Redesigning a three-residue-deep grip: a minibinder on a DUF465 domain protein

Our target is a DUF465 domain-containing protein from Aeromonadaceae, a small and largely helical protein; the sequence here may be one domain of something longer. The site is mostly the face of a helical stretch in its second half, where greasy leucines sit among many charged side chains, with some loop residues at the edges. The binder is a 70-residue minibinder.

Target sequence: MTHTLAEEFPEHAEHITALKLNDEEFARLAREYHKVNHEIEGLEACNLPISDAEFESLKLRRLELKEQIYKGWFNGRG

Starting binder: QSLREAFEALFEKYEDLIDDDEEARRRFIEEARRSLTGERGRRIAEIIEKLLNAGMPAEAMKRHLLDAFQ

In silico complex, binder last:
Amino acid sequence: MTHTLAEEFPEHAEHITALKLNDEEFARLAREYHKVNHEIEGLEACNLPISDAEFESLKLRRLELKEQIYKGWFNGRG
Amino acid sequence: QSLREAFEALFEKYEDLIDDDEEARRRFIEEARRSLTGERGRRIAEIIEKLLNAGMPAEAMKRHLLDAFQ
């Protein structure tokens, strides 16, 4: 699998496992991210017949989840 | 013109200013809301604002957005 949270946020990779175990909201968002990412990669690998708009919507949802995770736990403003 | 092309043209205009100039960042966000049209464009412009307001460096923000355009 590519696009793991550790790959997307390498500066925070060492903390992701602890966050998944100890923070319920982070764990919820991380599970949702994994589901969406798995779906995108499955569609890419199988070349399944969905519209370009549907595929783009999944990629946008993946980006939205990254934004929520960054804002909540990886925020650069302190 | 695609959303990706619109974003890249806008980003190039503000690239060197976003991280160091609050006025330039606000103008970039405003222009993104105008330039990125449609429902998908509006959602992307909202994400740009949220990422920059959360302190993501401009180059990292671009990298994450380009992932969504592929």

All the structures and binding effects I describe are computed; they may be plausible, but nobody has measured them.

On the target, the helical part of the site runs from Ala53 to Lys71, joined by Glu8, with His3, Phe9 and Asn75 to Arg77 in loops. The binder meets it mainly with helix 3, from about Arg40 to Ala54, and helix 4, from about His64 to Phe69. Each variant changes one or two residues of the incumbent, the best design so far.

We begin with M56L and A68Q together. Binder Met56, in the loop after helix 3, contacts target Tyr70 and bonds to it through its backbone; binder Ala68, on helix 4, rests against target Leu63. The affinity call for the pair is a large predicted decline from the incumbent, so neither mutation is kept. The model gives no reliable placement for either new side chain. Glutamine brings a polar group towards a leucine, which may hurt, but the two effects cannot be separated.

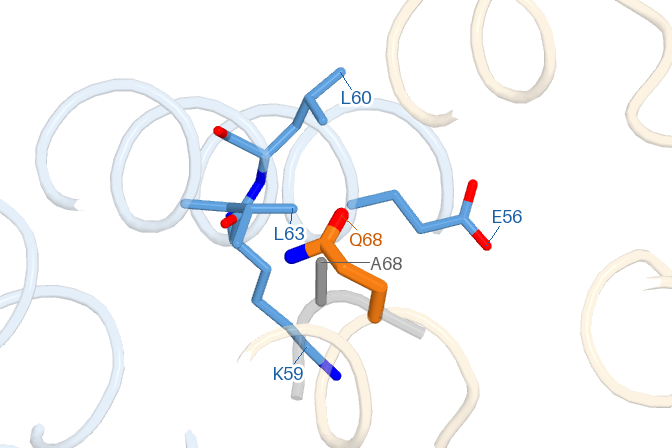
Close-up of A68Q, with the old side chain gray, the new one orange, and the target's Glu56, Lys59, Leu60 and Leu63 blue. Only one of the repeated predictions is pictured each time, with dashes for its possible hydrogen bonds; only those that persist from model to model count as bonds in the text.

Next, R40I and A68V. Binder Arg40, early in helix 3, forms a salt bridge with target Glu56, and Ala68 is still the small residue against Leu63. Scored against the target, this variant shows a predicted gain in affinity, and it becomes the incumbent. Ile40 now lies against target Ser57 and Leu60, while Val68 reaches both Leu60 and Leu63. Added greasy contact with the leucines plausibly outweighs the lost salt bridge, though the mutations came as a pair.

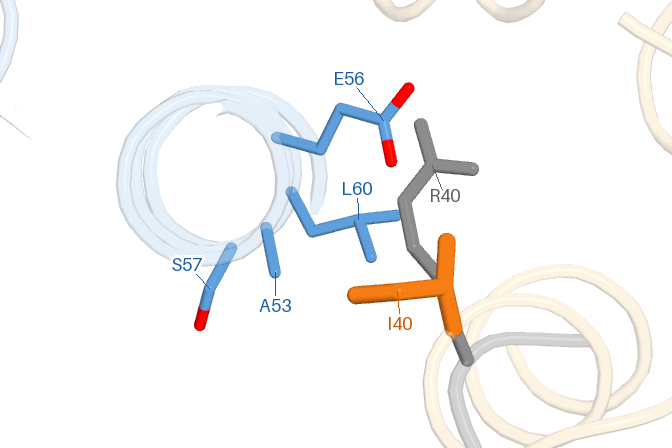
Close-up of R40I, with the target's Ala53, Glu56, Ser57 and Leu60.

Now I47V, alone. Binder Ile47, in the middle of helix 3, sits against target Leu63 and Glu64. Binding to the target after I47V is predicted to improve, tentatively, and the valine is carried forward. Val47 touches the same two residues, so the contacts don't explain the gain; perhaps the smaller side chain simply fits more easily.

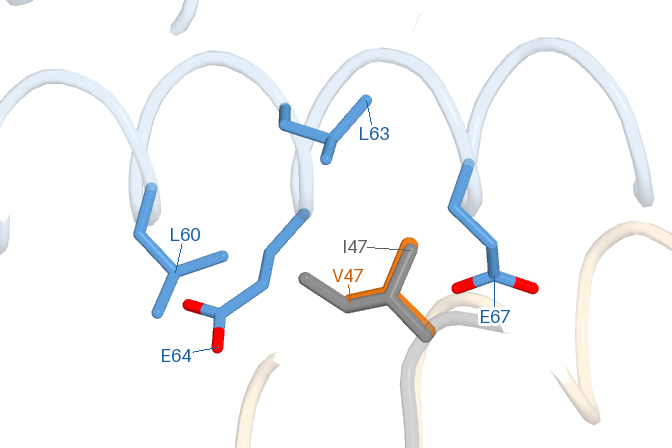
Close-up of I47V, with the target's Leu60, Leu63, Glu64 and Glu67.

Further along helix 3 we try L51A. Binder Leu51 lies against target Glu67. The affinity call is a large predicted decline, and the incumbent keeps its leucine. Ala51 has only a faint contact with Glu67, and the backbone bond from binder Asn53 to target Arg77 disappears, even as Val47 gains Glu67 and binder Gly55 gains a backbone bond to Tyr70. The likely cost is the lost bulk of the leucine.

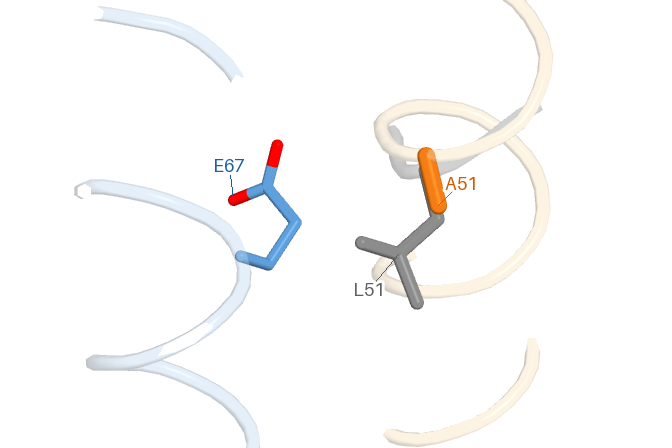
Close-up of L51A, with the target's Glu67.

Over to helix 4, with R63L and F69I. Binder Arg63 has a slight contact with target Glu8, and binder Phe69 lies against target Glu56. This variant, scored against the target, shows a large predicted loss in affinity, and it is set aside. Leu63 settles on nothing, and Ile69 keeps only a trace of Glu56, though binder Leu51 picks up Tyr70. Isoleucine lacks the phenylalanine's flat ring, which may matter, but this pair alone can't tell us which mutation does the damage.

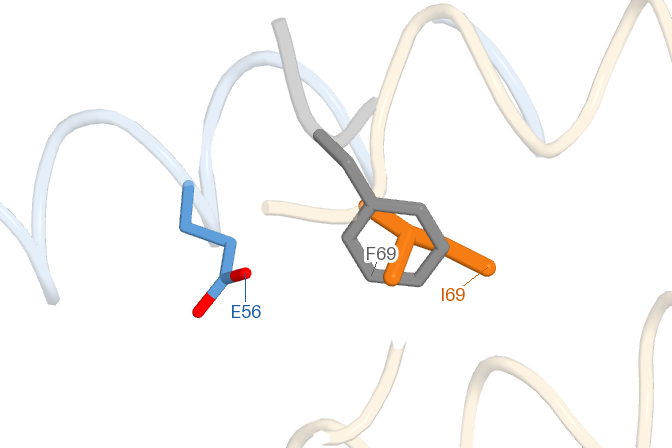
Close-up of F69I, with the target's Glu56.

Still on helix 4, H64K and D67S. Binder His64 touches target Glu8 and Lys66 and hydrogen-bonds to Lys66; binder Asp67 hydrogen-bonds to target His3 and forms a salt bridge with Arg62. Binding after the two mutations is predicted to be much reduced, and the incumbent stands. Neither new residue has a dependable modelled position. One likely reason is charge: the pair adds a positive side chain near Lys66 and removes the negative partner of Arg62.

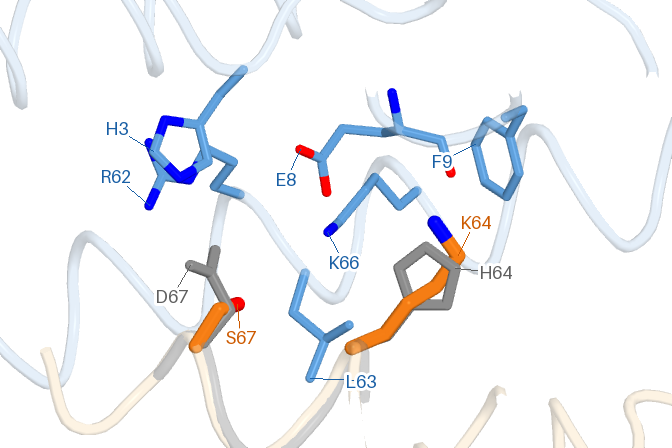
H64K and D67S laid onto the earlier design's pose, with the target's His3, Glu8, Phe9, Arg62, Leu63 and Lys66.

At the end of helix 3 we have L52R and N53T. Binder Leu52 only grazes target Arg77, while binder Asn53 bonds to that same arginine through its backbone. The affinity call is a predicted decline from the incumbent, so both are dropped. Neither Arg52 nor Thr53 holds a lasting contact, and Val68 lets go of Lys59, although Val47 gains Glu67. An arginine facing target Arg77 is a poor match in charge, which may contribute.

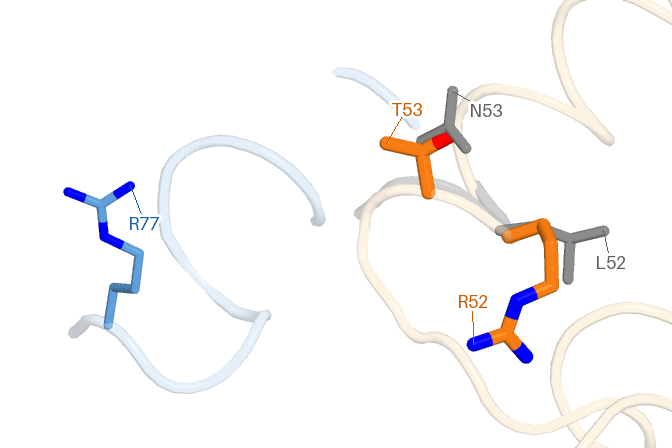
Close-up of N53T and L52R, with the target's Arg77.

Back to binder Phe69, now with F69L by itself. The phenylalanine is still against target Glu56. Scored against the target, the variant shows a predicted loss in affinity, and Phe69 stays. Leu69 has no lasting contact with the target, and binder Ile40 loses Ser57 as well. With no second mutation to share the blame, this suggests that the larger aromatic side chain is worth keeping here.

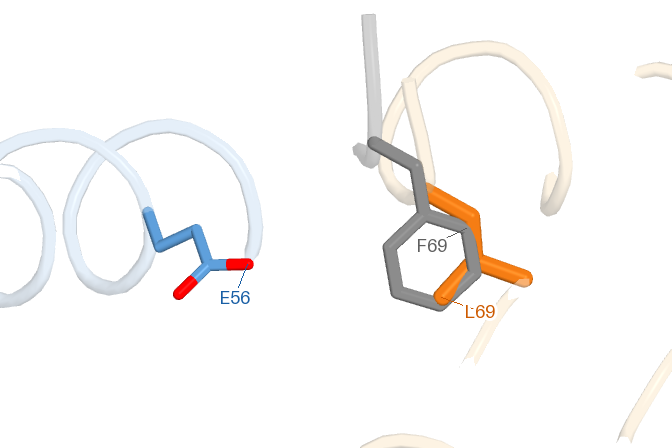
Close-up of F69L, with the target's Glu56.

Then K50D and L52A. Binder Lys50, on helix 3, lies against target Glu67, and Leu52 again just grazes Arg77. Binding after these mutations is predicted to be unchanged, tentatively, and the incumbent is retained. Asp50 forms a salt bridge with target Lys71 but sits near the like-charged Glu67; Ala52 grazes Arg77 much as leucine did. The charge gain and the charge clash may roughly cancel.

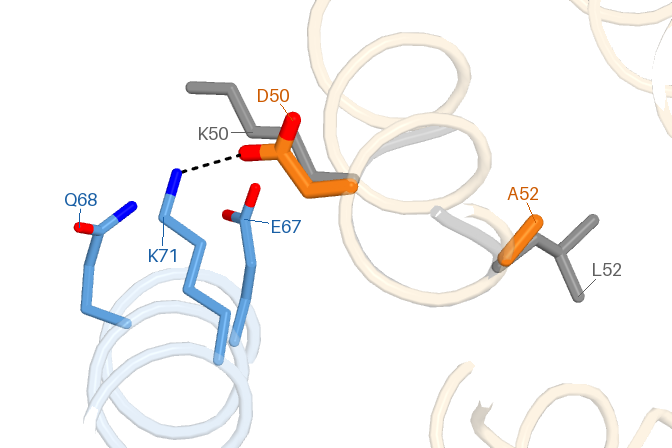
Close-up of K50D and L52A, with the target's Glu67, Gln68 and Lys71.

The next variant is I44L with L65V. Binder Ile44, on helix 3, rests against target Leu60; binder Leu65, on helix 4, has a marginal contact with Leu63. The affinity call is a predicted improvement over the incumbent, and both mutations are carried forward. Leu44 and Val65 keep the contacts of the residues they replace. What shifts is nearby: Ile40 trades Leu60 for Ala53, Val47 gains Glu67, and Asp67 gains a salt bridge with Lys66. A small resettling of the helices would fit, but neither mutation can claim the gain.

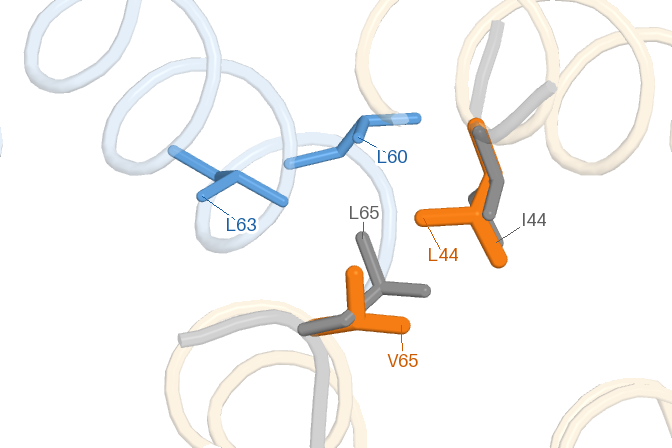
Close-up of I44L and L65V, with the target's Leu60 and Leu63.

Return to position 40 with I40V. Binder Ile40 now touches target Ala53, Glu56 and Ser57. Scored against the target, the variant shows no predicted change in affinity, so the incumbent keeps its isoleucine. Val40 contacts Leu60 instead, while His64 loses Phe9 and Asp67 loses its salt bridge with Lys66. Both side chains are greasy and branched, and this spot seems to accept either.

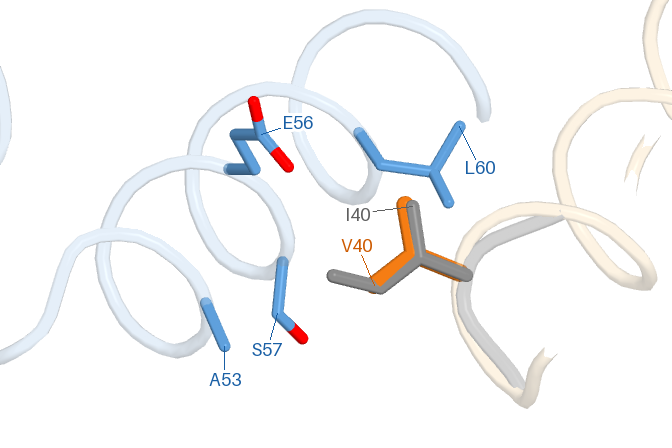
Close-up of I40V, with the target's Ala53, Glu56, Ser57 and Leu60.

Two more on helix 3: V47I, restoring the starting residue, and K50L. Binder Val47 touches target Leu63, Glu64 and Glu67, and Lys50 touches Glu67. Binding after the pair is predicted to be reduced, tentatively, and the incumbent is unchanged. Ile47 adds Leu60 and Leu50 still meets Glu67, but binder Arg43 loses one hydrogen bond, to the backbone of Ser57. Leucine also gives up the positive charge beside Glu67, a possible cost that we can't separate from V47I.

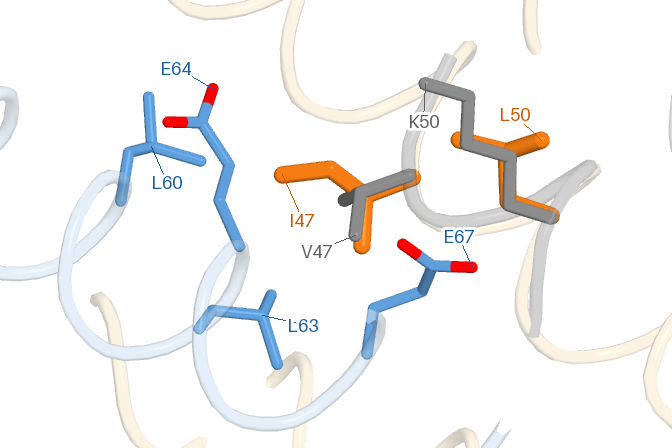
Close-up of V47I and K50L, with the target's Leu60, Leu63, Glu64 and Glu67.

Now R43K and V68L. Binder Arg43 does a great deal: it hydrogen-bonds to the side chain and backbone of target Ser57, forms a salt bridge with Glu64, and lies along Leu60. Binder Val68 touches Lys59, Leu60 and Leu63. The affinity call is a large predicted decline, and neither mutation is kept. Lys43 retains only Leu60, Leu68 loses Leu63, and Phe69 loses Glu56. Lysine keeps the charge but not arginine's bonds, a likely part of the cost.

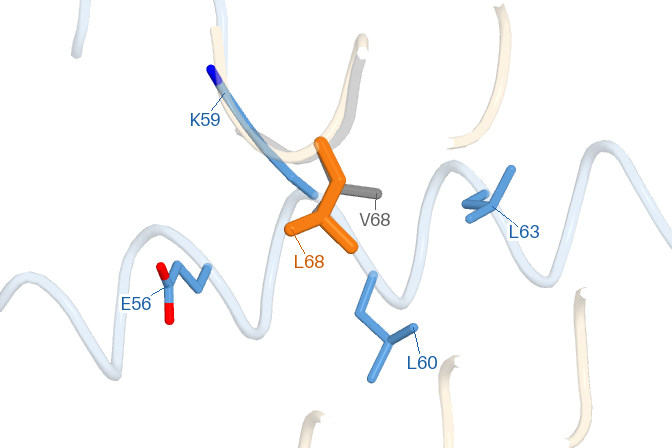
Close-up of V68L, with the target's Glu56, Lys59, Leu60 and Leu63.

R43M tests position 43 alone. The arginine's bonds to target Ser57 and Glu64 are again at stake. Scored against the target, the variant shows a predicted loss in affinity, and Arg43 remains. Met43 keeps the contact with Leu60 and nothing else, and Ile40 loses Ser57. Methionine is greasy but uncharged, so it probably can't replace the polar bonds.

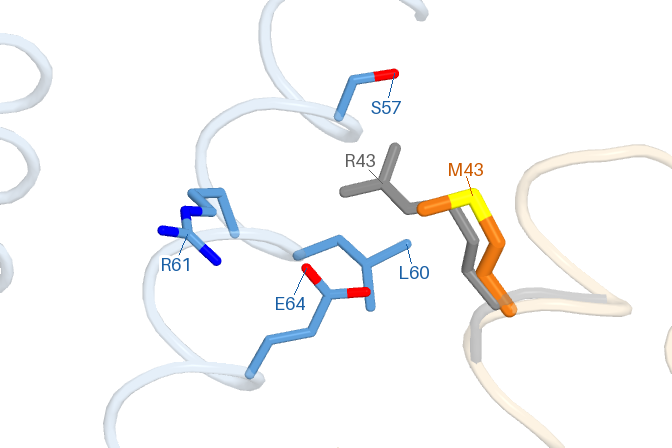
Close-up of R43M, with the target's Ser57, Leu60, Arg61 and Glu64.

Next, L44H and F69Y. Binder Leu44 rests against target Leu60, and Phe69 against Glu56. Binding after both mutations is predicted to be reduced, tentatively, and the incumbent holds. His44 and Tyr69 keep those same contacts, while Ile40 loses Ala53. Putting a more polar histidine against a leucine is a plausible cost, but the contact list doesn't settle it.

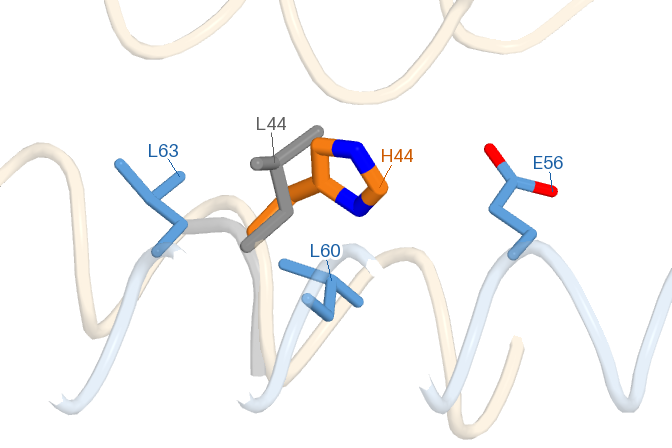
Close-up of L44H and F69Y, with the target's Glu56, Leu60 and Leu63.

At the tail of the binder comes Q70E. Binder Gln70 bonds to target Lys59 through its backbone. The affinity call is no predicted departure from the incumbent, which stays as it is. Glu70 keeps that backbone bond and adds a side-chain hydrogen bond to His3, while His64 loses Phe9. The gain and the loss may offset each other.

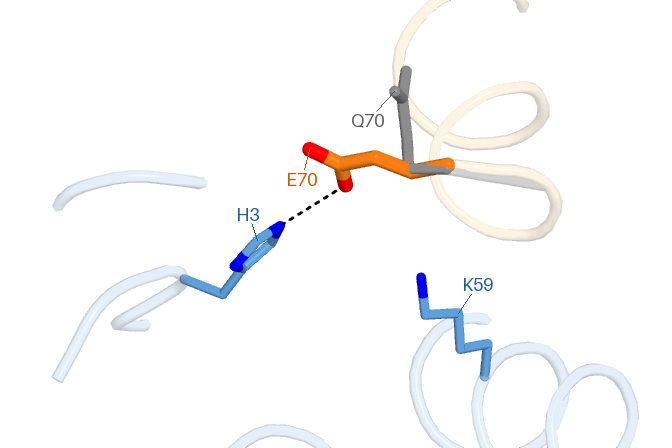
Close-up of Q70E, with the target's His3 and Lys59.

Then R43N with V47D. Arg43 has its bonds to target Ser57 and Glu64, and Val47 its contacts with Leu63, Glu64 and Glu67. Scored against the target, the variant shows a large predicted loss in affinity, and it is not adopted. Asn43 keeps only Leu60, and Asp47 sits close to the like-charged Glu64. Lost arginine bonds and a misplaced negative charge are both likely contributors.

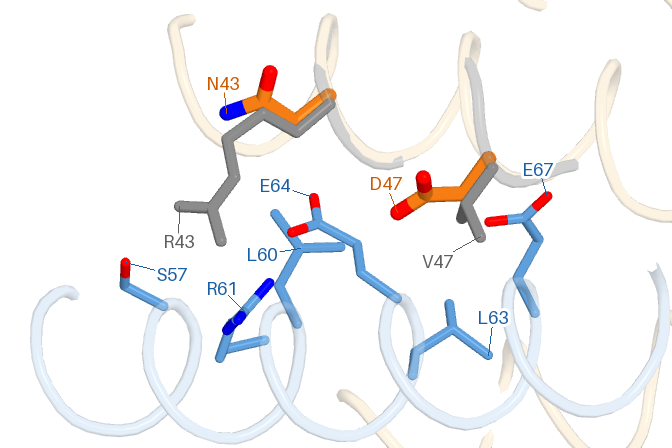
Close-up of V47D and R43N, with the target's Ser57, Leu60, Arg61, Leu63, Glu64 and Glu67.

That leaves the incumbent from I44L and L65V as the overall best. It differs from the start by R40I, I44L, I47V, L65V and A68V, and its predicted affinity is far better.

Final binder: QSLREAFEALFEKYEDLIDDDEEARRRFIEEARRSLTGEIGRRLAEVIEKLLNAGMPAEAMKRHVLDVFQ

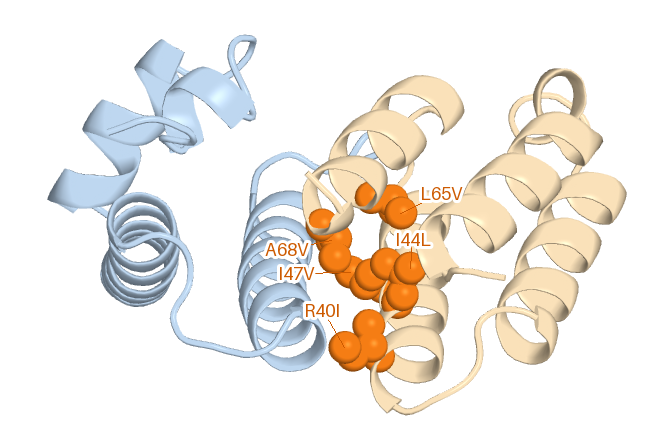
The whole final complex, target pale blue and binder pale orange, with the side chains that differ from the start as orange spheres.

So what does this target want from a binder? The predictions favor greasy, well-fitted side chains around target Leu60 and Leu63: isoleucine or valine at 40, leucine at 44, valine at 47 and valine at 68. Glutamine or leucine at 68 appears only in variants that fall far behind, though always with a partner mutation. Position 43 favors arginine, which reaches Ser57 and Glu64 together; lysine, methionine and asparagine all do worse, and methionine does so alone. Keep leucine at 51 and phenylalanine at 69, where smaller side chains cost predicted affinity. His64 and Asp67 look valuable beside Lys66 and Arg62, but they were only changed together. Position 50 is more forgiving: aspartate, paired with L52A, breaks even. Above all, match charge to the neighborhood: avoid negative side chains next to Glu64, and be wary of positive ones near Lys66 or Arg77.